# Designing a nanobody against a Lysinibacillus RyR domain-containing protein

The nanobody covers a surface of this RyR domain-containing protein built from helices and adjoining loops, where nonpolar side chains lie among charged ones.

Target sequence: MNIELIAKICNNVTYEYCRSQCDFSEIIWDLVPDWQKETVINLVNFTLKNERTPEEMHEYWMAQMLEGGWVYGHIKDADLKTHPCIKQYEELQEYQRTKYKLIKAVVNSLF

Starting nanobody: QVQLQESGGGLVQAGGSLRLSCAASRSISSITAMNWYRQPPGMQRELVATITRRGNIYYADSVKGRFTISRDRARNTVYLQMNSLKPEDTGVYYCNALELDLSEPSLYLYWGQGTQVTVSS

Backbone model:
């Protein structure tokens, strides 16, 4: 199975889910910058490699952002490299935690 | 494995200063980010400051302008300089590190044991 295709599906499922929750900050895969596509691909690979919890998936995504120089901020800002989800899993809103459950379901269904 | 050891806590009067240290058991060059958290009495642990491997820095609004996070790679140590301390800054301060390994893939999380900071009025 092509990991990039799985990452595209995960991204676009998350995109539609976030829109249903009135969160319009996500970008459809074809418009996602290469560095962000890589973040999603790495998360899919992390999830495939072992049984991972949504909390572990979030921590892994967060670590990738931190590696790229992003830090917590109240709003998502690519110039300042701030992101409101760079915080502990338990501090996320419910719909944000649900994104990882959806990614896990997609990954598990395609393998 | 990385072990983290905090030091520099203690009792200080309001308006005073303390410098916390977080010494790592090995080189911190591969550490993705180092964080300071604090847990006030009876409250949830909260993020105070972050320094990333690339040098990007975050401060919580409650400490911005008073606290400074810094790193000494030669000593494998991260510092938190705390000035103009207030009673609200009282709590246990924890050092935390994240180490990302994309090739395994894996993520390693490290926590210190904490150091008590008490600010008297």
């Amino acid at each position: 199975m092509n990991i990039e295709l799985i990452a595209k599906i995960c991204n676009n499922v998350t995109y539609e889910y976030c829109r249903s929750q009135c969160d319009f900050s996500e970008i459809i895969w074809d418009l996602v910058p290469d560095w962000q596509k890589e973040t999603v691909i790495n998360l899919v690979n992390f999830t495939l490699k072992n049984e991972r919890t949504p909390e572990e998936m979030h921590e892994y995504w967060m670590a990738q952002m931190l590696e790229g120089g992003w830090v917590y901020g109240h709003i998502k800002d690519a110039d300042l490299k701030t992101h409101p989800c760079i915080k502990q899993y338990e501090e996320l809103q419910e719909y944000q935690r649900t994104k990882y459950k959806l990614i896990k379901a997609v990954v598990n269904s395609l393998f | 494995q990385v072990q983290l050891q905090e030091s520099g806590g203690g009792l200080v009067q309001a308006g005073g200063s303390l410098r916390l240290s977080c010494a790592a058991s090995r080189s911190i060059s591969s550490i993705t980010a180092m964080n300071w958290y604090r847990q006030p009495p009876g409250m949830q642990r909260e993020l105070v400051a972050t320094i990333t491997r690339r040098g990007n820095i975050y401060y919580a609004d409650s400490v911005k302008g008073r606290f400074t996070i810094s790193r000494d790679r030669a000593r494998n140590t991260v510092y938190l300089q705390m000035n103009s301390l207030k009673p609200e800054d009282t709590g246990v301060y924890y050092c935390n590190a994240l180490e990302l390994d994309l090739s395994e893939p894996s993520l390693y999380l490290y926590w210190g044991q904490g150091t008590q900071v008490t600010v008297s009025s």

All structures and binding effects here come from computation, not measurement. Numbering is sequential along each chain, with no antibody scheme. Every edit is to the nanobody, and each mutant is compared with the parent sequence, the best design so far.

## 1. Position 32

Problem: In CDR1, Thr32 packs against target Leu66 and Glu67 and hydrogen-bonds to Glu67. What does changing threonine 32 to asparagine do?

Solution: Predicted affinity decreases sharply, and no reliable pose emerges. Threonine's compact branch probably pairs packing with hydrogen bonding in a way asparagine cannot.

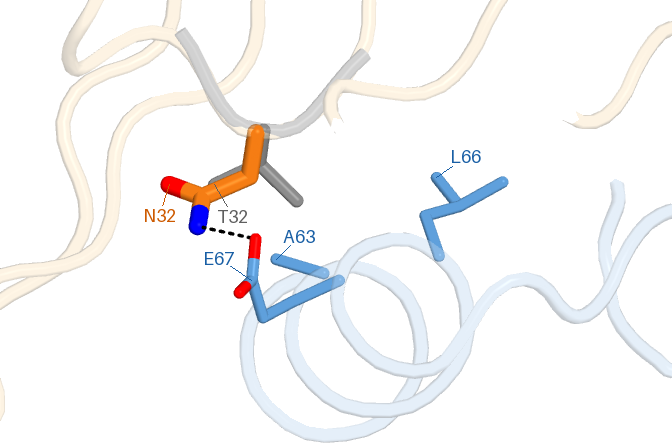
Threonine 32 (gray) to asparagine (orange), with target Ala63, Leu66 and Glu67 (blue). These views use one predicted model apiece and draw its polar contacts as dashes; the text counts only contacts that most of the models share.

## 2. Positions 32 and 53

Problem: Arg53 in CDR2 forms a salt bridge with target Glu67, Thr32's partner. What if arginine 53 to histidine accompanies threonine 32 to asparagine?

Solution: The mutant is predicted to weaken binding greatly, leaving its placement uncertain. Mostly neutral histidine would be a poor salt-bridge partner, but Asn32 alone could explain the result.

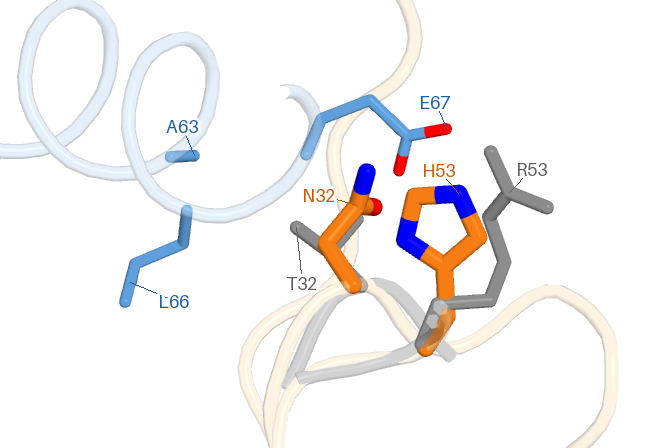
Threonine 32 to asparagine and arginine 53 to histidine, overlaid on the parent pose near target Leu66 and Glu67.

## 3. Position 50

Problem: Thr50 in CDR2 only grazes target Leu66 and Val71. How does threonine 50 to leucine fare?

Solution: The modelled interface deteriorates. Leu50 packs against target Leu66, but Ala33 loses that contact, while framework Tyr37 and Asp61 lose target Gln88 and His74, respectively. The added bulk may shift the nanobody's seating.

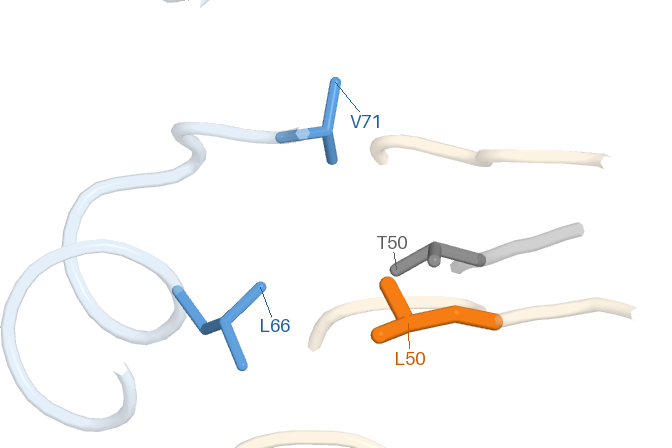
Threonine 50 to leucine, beside target Leu66 and Val71.

## 4. Positions 50, 56, 57 and 58

Problem: In CDR2, Thr50 and Ile57 brush target Val71, Asn56 hydrogen-bonds to the target's Gly69 backbone, and Tyr58 rests on target Val71 and Tyr72. What follows from threonine 50 to valine, asparagine 56 to serine, isoleucine 57 to leucine and tyrosine 58 to arginine?

Solution: Predicted affinity decreases steeply, with no trustworthy pose. Serine's shorter reach and the missing aromatic ring are plausible causes, though neither is isolated.

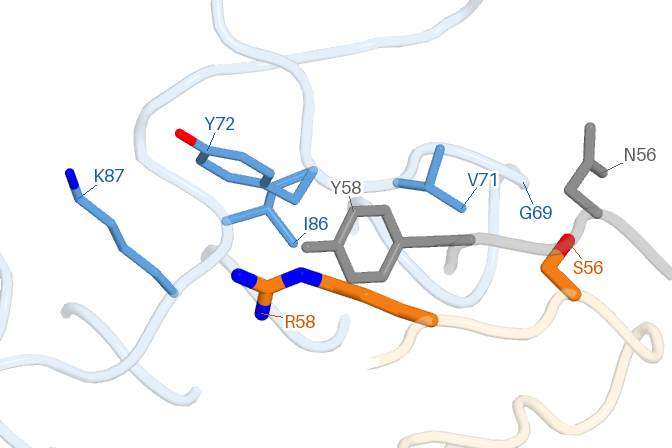
Tyrosine 58 to arginine and asparagine 56 to serine, near target Gly69, Val71 and Tyr72.

## 5. Positions 98, 100, 102 and 106

Problem: In CDR3, Leu98 touches target Ala63, Leu100 lies against target Tyr60, Ala63, Gln64 and Glu67, Leu102 meets target Asn42, and Ser106 skims target Phe46 and Tyr60. What happens with leucine 98 to isoleucine, leucine 100 to tyrosine, leucine 102 to glutamine and serine 106 to methionine?

Solution: The modelled interface deteriorates severely, and the arrangement becomes uncertain. Tyrosine may crowd the target helix, but any of these edits could contribute.

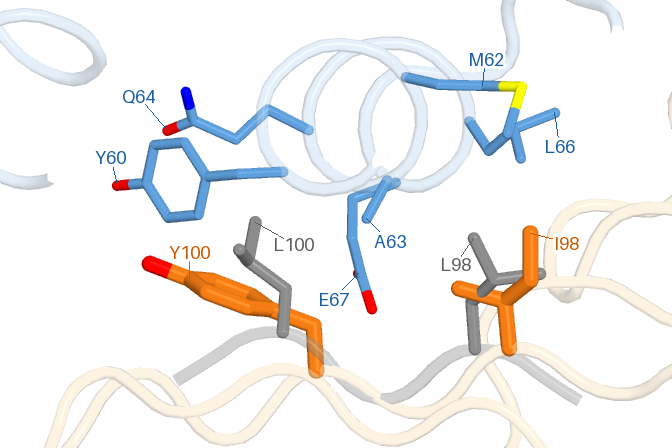
Leucine 100 to tyrosine and leucine 98 to isoleucine, near target Tyr60, Ala63 and Glu67.

## 6. Position 100

Problem: Leu100 sits against the target helix from Tyr60 to Glu67. What is the effect of leucine 100 to methionine?

Solution: This edit is predicted to weaken binding. Met100 keeps the same partners, yet Thr32 loses its hydrogen bond to target Glu67 and Leu107 leaves target Ala63. A longer, unbranched chain may support its neighbours less well.

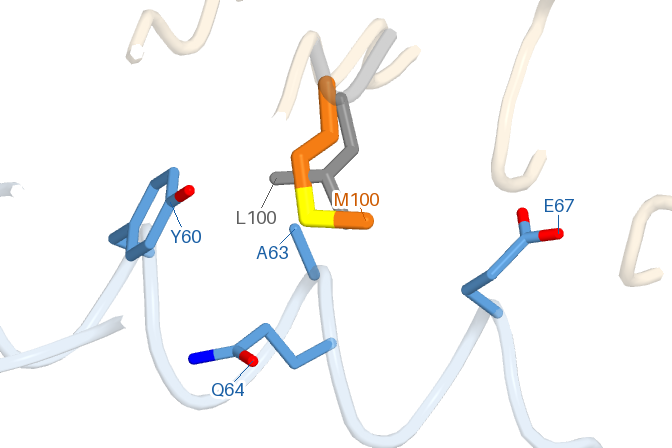
Leucine 100 to methionine, with target Tyr60, Ala63, Gln64 and Glu67.

## 7. Positions 54 and 101

Problem: Arg54 in CDR2 hydrogen-bonds to the target's Glu67 backbone and packs on Gly68, close to target Lys81. Asp101 in CDR3 grazes target Tyr60. What do arginine 54 to serine and aspartate 101 to isoleucine do?

Solution: Predicted affinity increases, and this mutant becomes the parent sequence. Ser54 only brushes target Gly69, Ile101 has no lasting contact, and Asp61 loses its hydrogen bond to target His74. Relief of repulsion between Arg54 and target Lys81 may outweigh the losses.

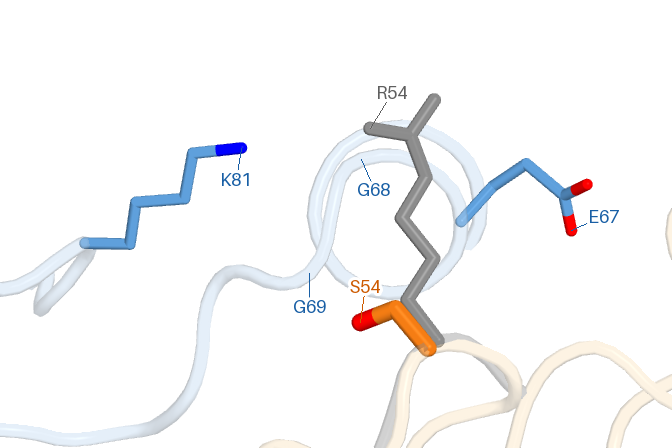
Arginine 54 to serine, near target Glu67, Gly68, Gly69 and Lys81.

## 8. Positions 54, 56, 57 and 100

Problem: Ser54 and Ile57 lightly touch the target loop, Asn56 bonds to its Gly69 backbone, and Leu100 packs around target Ala63. How do serine 54 to aspartate, asparagine 56 to valine, isoleucine 57 to leucine and leucine 100 to tyrosine fare?

Solution: Together they are predicted to weaken binding drastically, giving no dependable pose. Valine's side chain cannot hydrogen-bond and tyrosine is bulky, so several causes are possible.

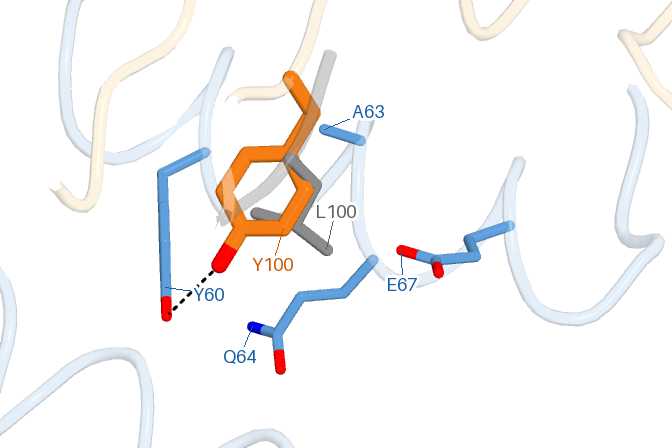
Leucine 100 to tyrosine, against target Tyr60, Ala63, Gln64 and Glu67.

## 9. Position 107

Problem: Leu107 in CDR3 packs against target Glu59, Tyr60 and Ala63. What comes of leucine 107 to arginine?

Solution: Predicted affinity decreases dramatically, and the nanobody has no settled placement. Despite the nearby target glutamate, this spot seems to need compact nonpolar packing.

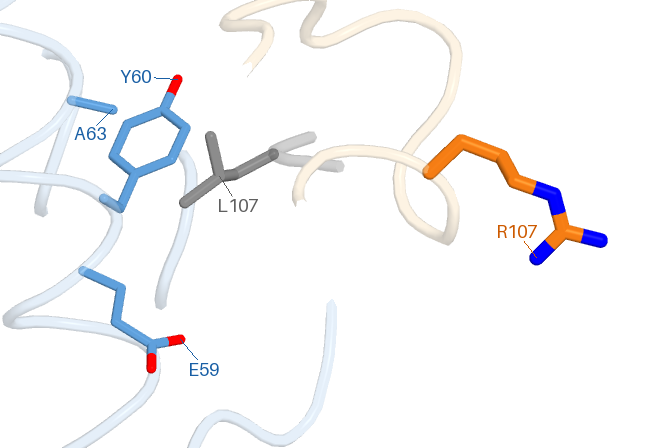
Leucine 107 to arginine, overlaid on the parent pose beside target Glu59, Tyr60 and Ala63.

## 10. Position 106

Problem: Ser106 makes only glancing contact with target Phe46 and Tyr60. What does serine 106 to glutamate change?

Solution: The modelled interface improves, and the edit is carried forward. Glu106 forms a salt bridge with target Arg52, probably supplying the reach and charge that serine lacks.

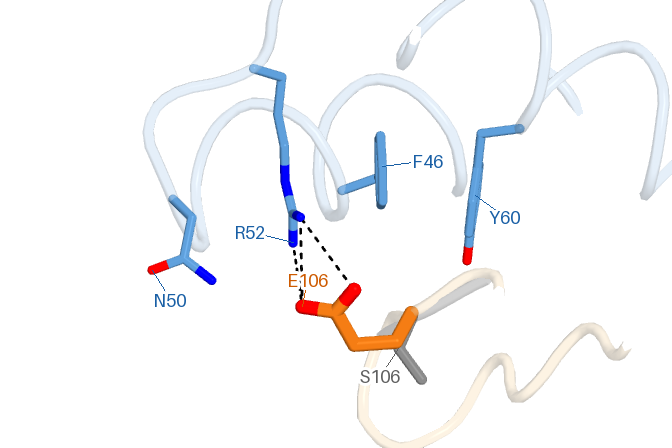
Serine 106 to glutamate, among target Phe46, Asn50, Arg52 and Tyr60.

## 11. Positions 32, 52, 106 and 109

Problem: Thr32 bonds to target Glu67, Thr52 in CDR2 rests on target Gly69, Glu106 pairs with target Arg52, and Leu109 in CDR3 touches target Glu59. What results from threonine 32 to lysine, threonine 52 to methionine, glutamate 106 to methionine and leucine 109 to tyrosine?

Solution: The modelled interface deteriorates badly, with no credible pose. Losing both Thr32 and the Glu106 charge is a likely explanation.

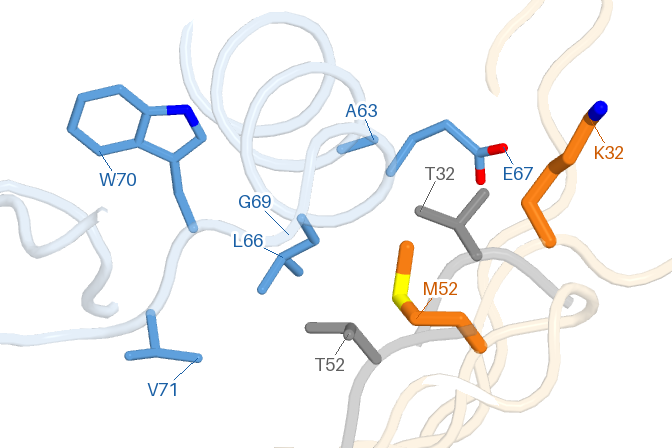
Threonine 32 to lysine and threonine 52 to methionine, near target Leu66, Glu67 and Gly69.

## 12. Position 101

Problem: Ile101 at most grazes target Tyr60. What happens on reverting isoleucine 101 to aspartate?

Solution: Predicted affinity is essentially unchanged, so the parent sequence stays. Asp101 is equally peripheral, suggesting that the gain in mutant 7 comes mainly from Ser54.

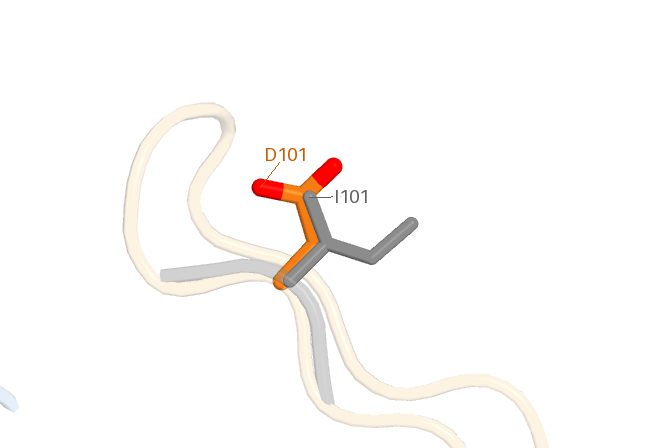
Isoleucine 101 to aspartate, with no target residue near enough to draw.

## 13. Position 31

Problem: Ile31 in CDR1 has no persistent target contact. What does isoleucine 31 to phenylalanine do?

Solution: Predicted affinity holds about level, and the edit is not kept. Phe31 also finds no steady partner. Tyr37 loses target Gln88 and Leu100 loses target Glu67, apparently at little cost.

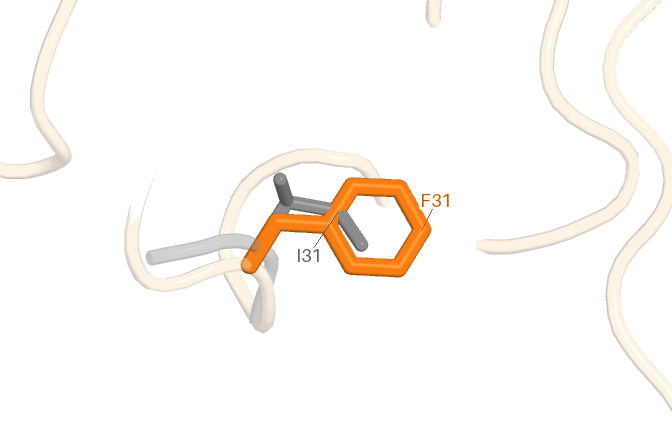
Isoleucine 31 to phenylalanine, with no target residue close enough to show.

## 14. Positions 32, 33, 52 and 107

Problem: Thr32 and Ala33 pack on target Leu66, Thr52 on target Gly69, and Leu107 on target Glu59, Tyr60 and Ala63. How do threonine 32 to serine, alanine 33 to serine, threonine 52 to serine and leucine 107 to phenylalanine fare?

Solution: The combination is predicted to weaken binding substantially, leaving the pose unresolved. The serines offer less nonpolar surface and phenylalanine may fit poorly, but their effects cannot be separated.

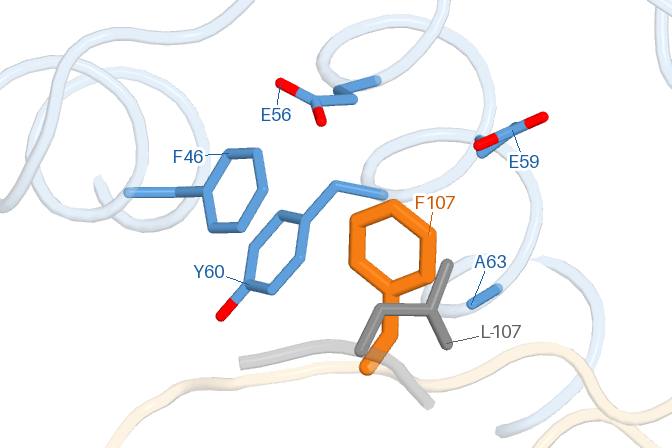
Leucine 107 to phenylalanine, overlaid on the parent pose near target Phe46, Glu59 and Tyr60.

## 15. Positions 99, 100, 101 and 109

Problem: In CDR3, Glu99 has no stable contact, Leu100 packs around target Ala63, Ile101 skims target Tyr60, and Leu109 touches target Glu59. What follows from glutamate 99 to arginine, leucine 100 to isoleucine, isoleucine 101 to aspartate and leucine 109 to lysine?

Solution: The mutant is predicted to strengthen binding and becomes the parent sequence. Lys109 forms a salt bridge with target Glu59, Ile100 keeps leucine's partners, and Arg99 and Asp101 remain peripheral. Tyr37 and Leu98 lose target Gln88 and Ala63, respectively. The new charge pair may help, though it is never tested alone.

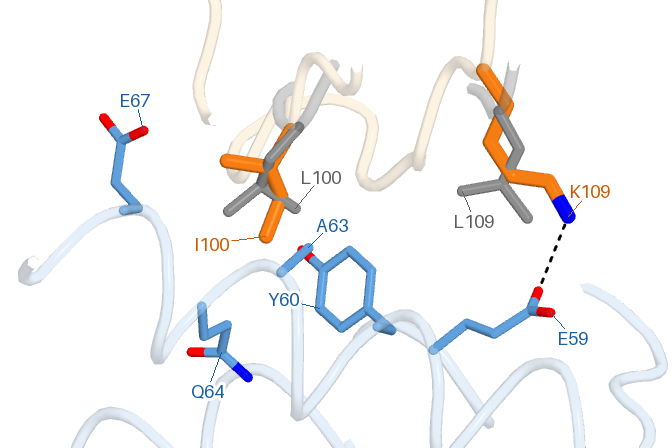
Leucine 100 to isoleucine and leucine 109 to lysine, with target Glu59, Tyr60, Ala63 and Glu67.

## 16. Positions 53 and 58

Problem: Arg53 pairs with target Glu67, and Tyr58 covers target Val71 and Tyr72. What do arginine 53 to glutamine and tyrosine 58 to asparagine do?

Solution: Predicted affinity decreases. Gln53 has no steady partner, while Asn58 keeps tyrosine's contacts and hydrogen-bonds to the target's Tyr72 backbone. Thr52 and Asn56 change packing partners. The new bond apparently cannot offset the lost salt bridge and ring.

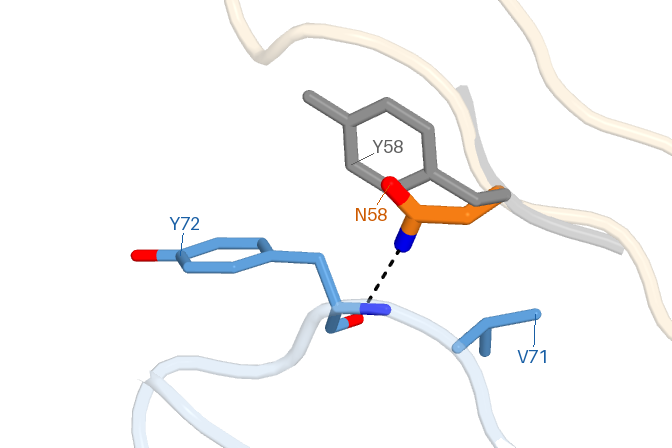
Tyrosine 58 to asparagine, beside target Val71 and Tyr72.

## 17. Positions 56 and 105

Problem: Asn56 hydrogen-bonds to the target backbone at Gly69 and Leu80. Pro105 in CDR3 nestles among target Asn45, Phe46, Lys49 and Tyr60, its backbone bonding to target Arg52. What about asparagine 56 to glutamate with proline 105 to threonine?

Solution: The modelled interface deteriorates markedly. Glu56 merely packs on target Gly69, Thr105 loses target Tyr60 and Arg52, and Leu102 loses its packing. A new bridge from Glu106 to target Lys49 does not compensate. Asparagine's hydrogen-bond donor and proline's rigidity may both matter.

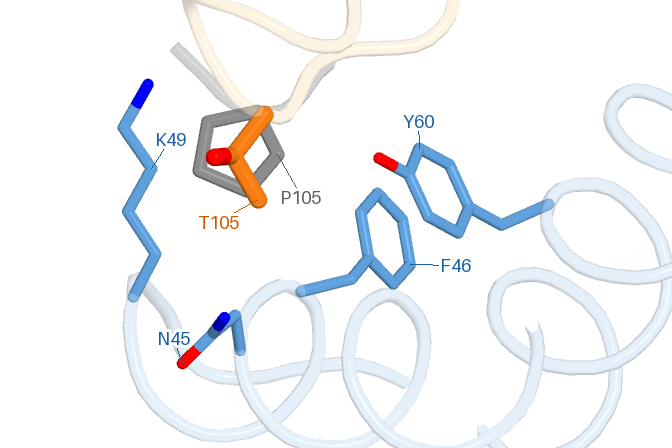
Proline 105 to threonine, among target Asn45, Phe46, Lys49 and Tyr60.

## 18. Positions 32, 52, 104 and 106

Problem: Thr32 bonds to target Glu67, Thr52 touches target Gly69, the Glu104 backbone bonds to target Lys49, and Glu106 pairs with target Arg52. What happens with threonine 32 to histidine, threonine 52 to serine, glutamate 104 to aspartate and glutamate 106 to glycine?

Solution: Predicted affinity decreases greatly. Asp104 gains a salt bridge with target Lys49 and Ser52 moves onto target Leu66, but His32 and Gly106 only graze the target. Losing their predecessors' polar bonds probably outweighs the gains.

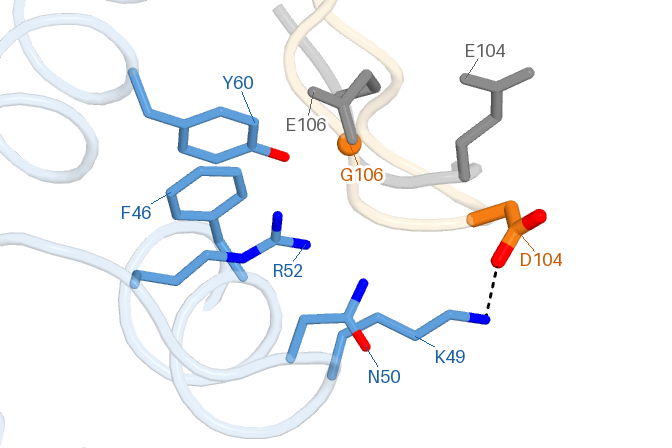
Glutamate 106 to glycine and glutamate 104 to aspartate, near target Phe46, Lys49 and Arg52.

## What the predictions favor

The best design is mutant 15, with a confidently modelled interface and far higher predicted affinity than the start. It carries Ser54, Arg99, Ile100, Glu106 and Lys109.

Final nanobody: QVQLQESGGGLVQAGGSLRLSCAASRSISSITAMNWYRQPPGMQRELVATITRSGNIYYADSVKGRFTISRDRARNTVYLQMNSLKPEDTGVYYCNALRIDLSEPELYKYWGQGTQVTVSS

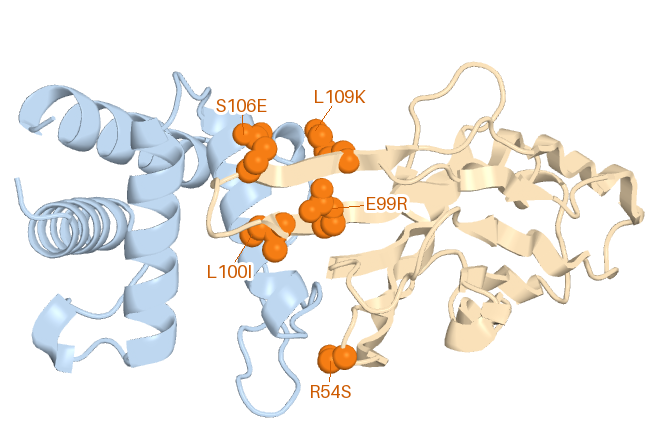
The final complex, with the target pale blue, the nanobody pale orange and changed side chains as orange spheres.

Against the target helix from Glu59 to Glu67, the predictions favor Thr32 for packing and hydrogen bonding, with branched aliphatic side chains at 100 and 107. Pro105 suits the patch around target Phe46 and Tyr60, while Asn56 and Tyr58 suit the target loop from Gly69 to Tyr72. Complementary charges complete the interface: Arg53 with target Glu67, Glu106 with target Arg52, and Lys109 with target Glu59. Positions 31 and 101 tolerate the changes tried.

The predictions argue against replacing Thr32, or placing leucine at 50, methionine at 100, arginine at 107 or, probably, a positive charge at 54. Evidence for positions 53, 56, 58, 105 and 109 is less certain, because they change only alongside others.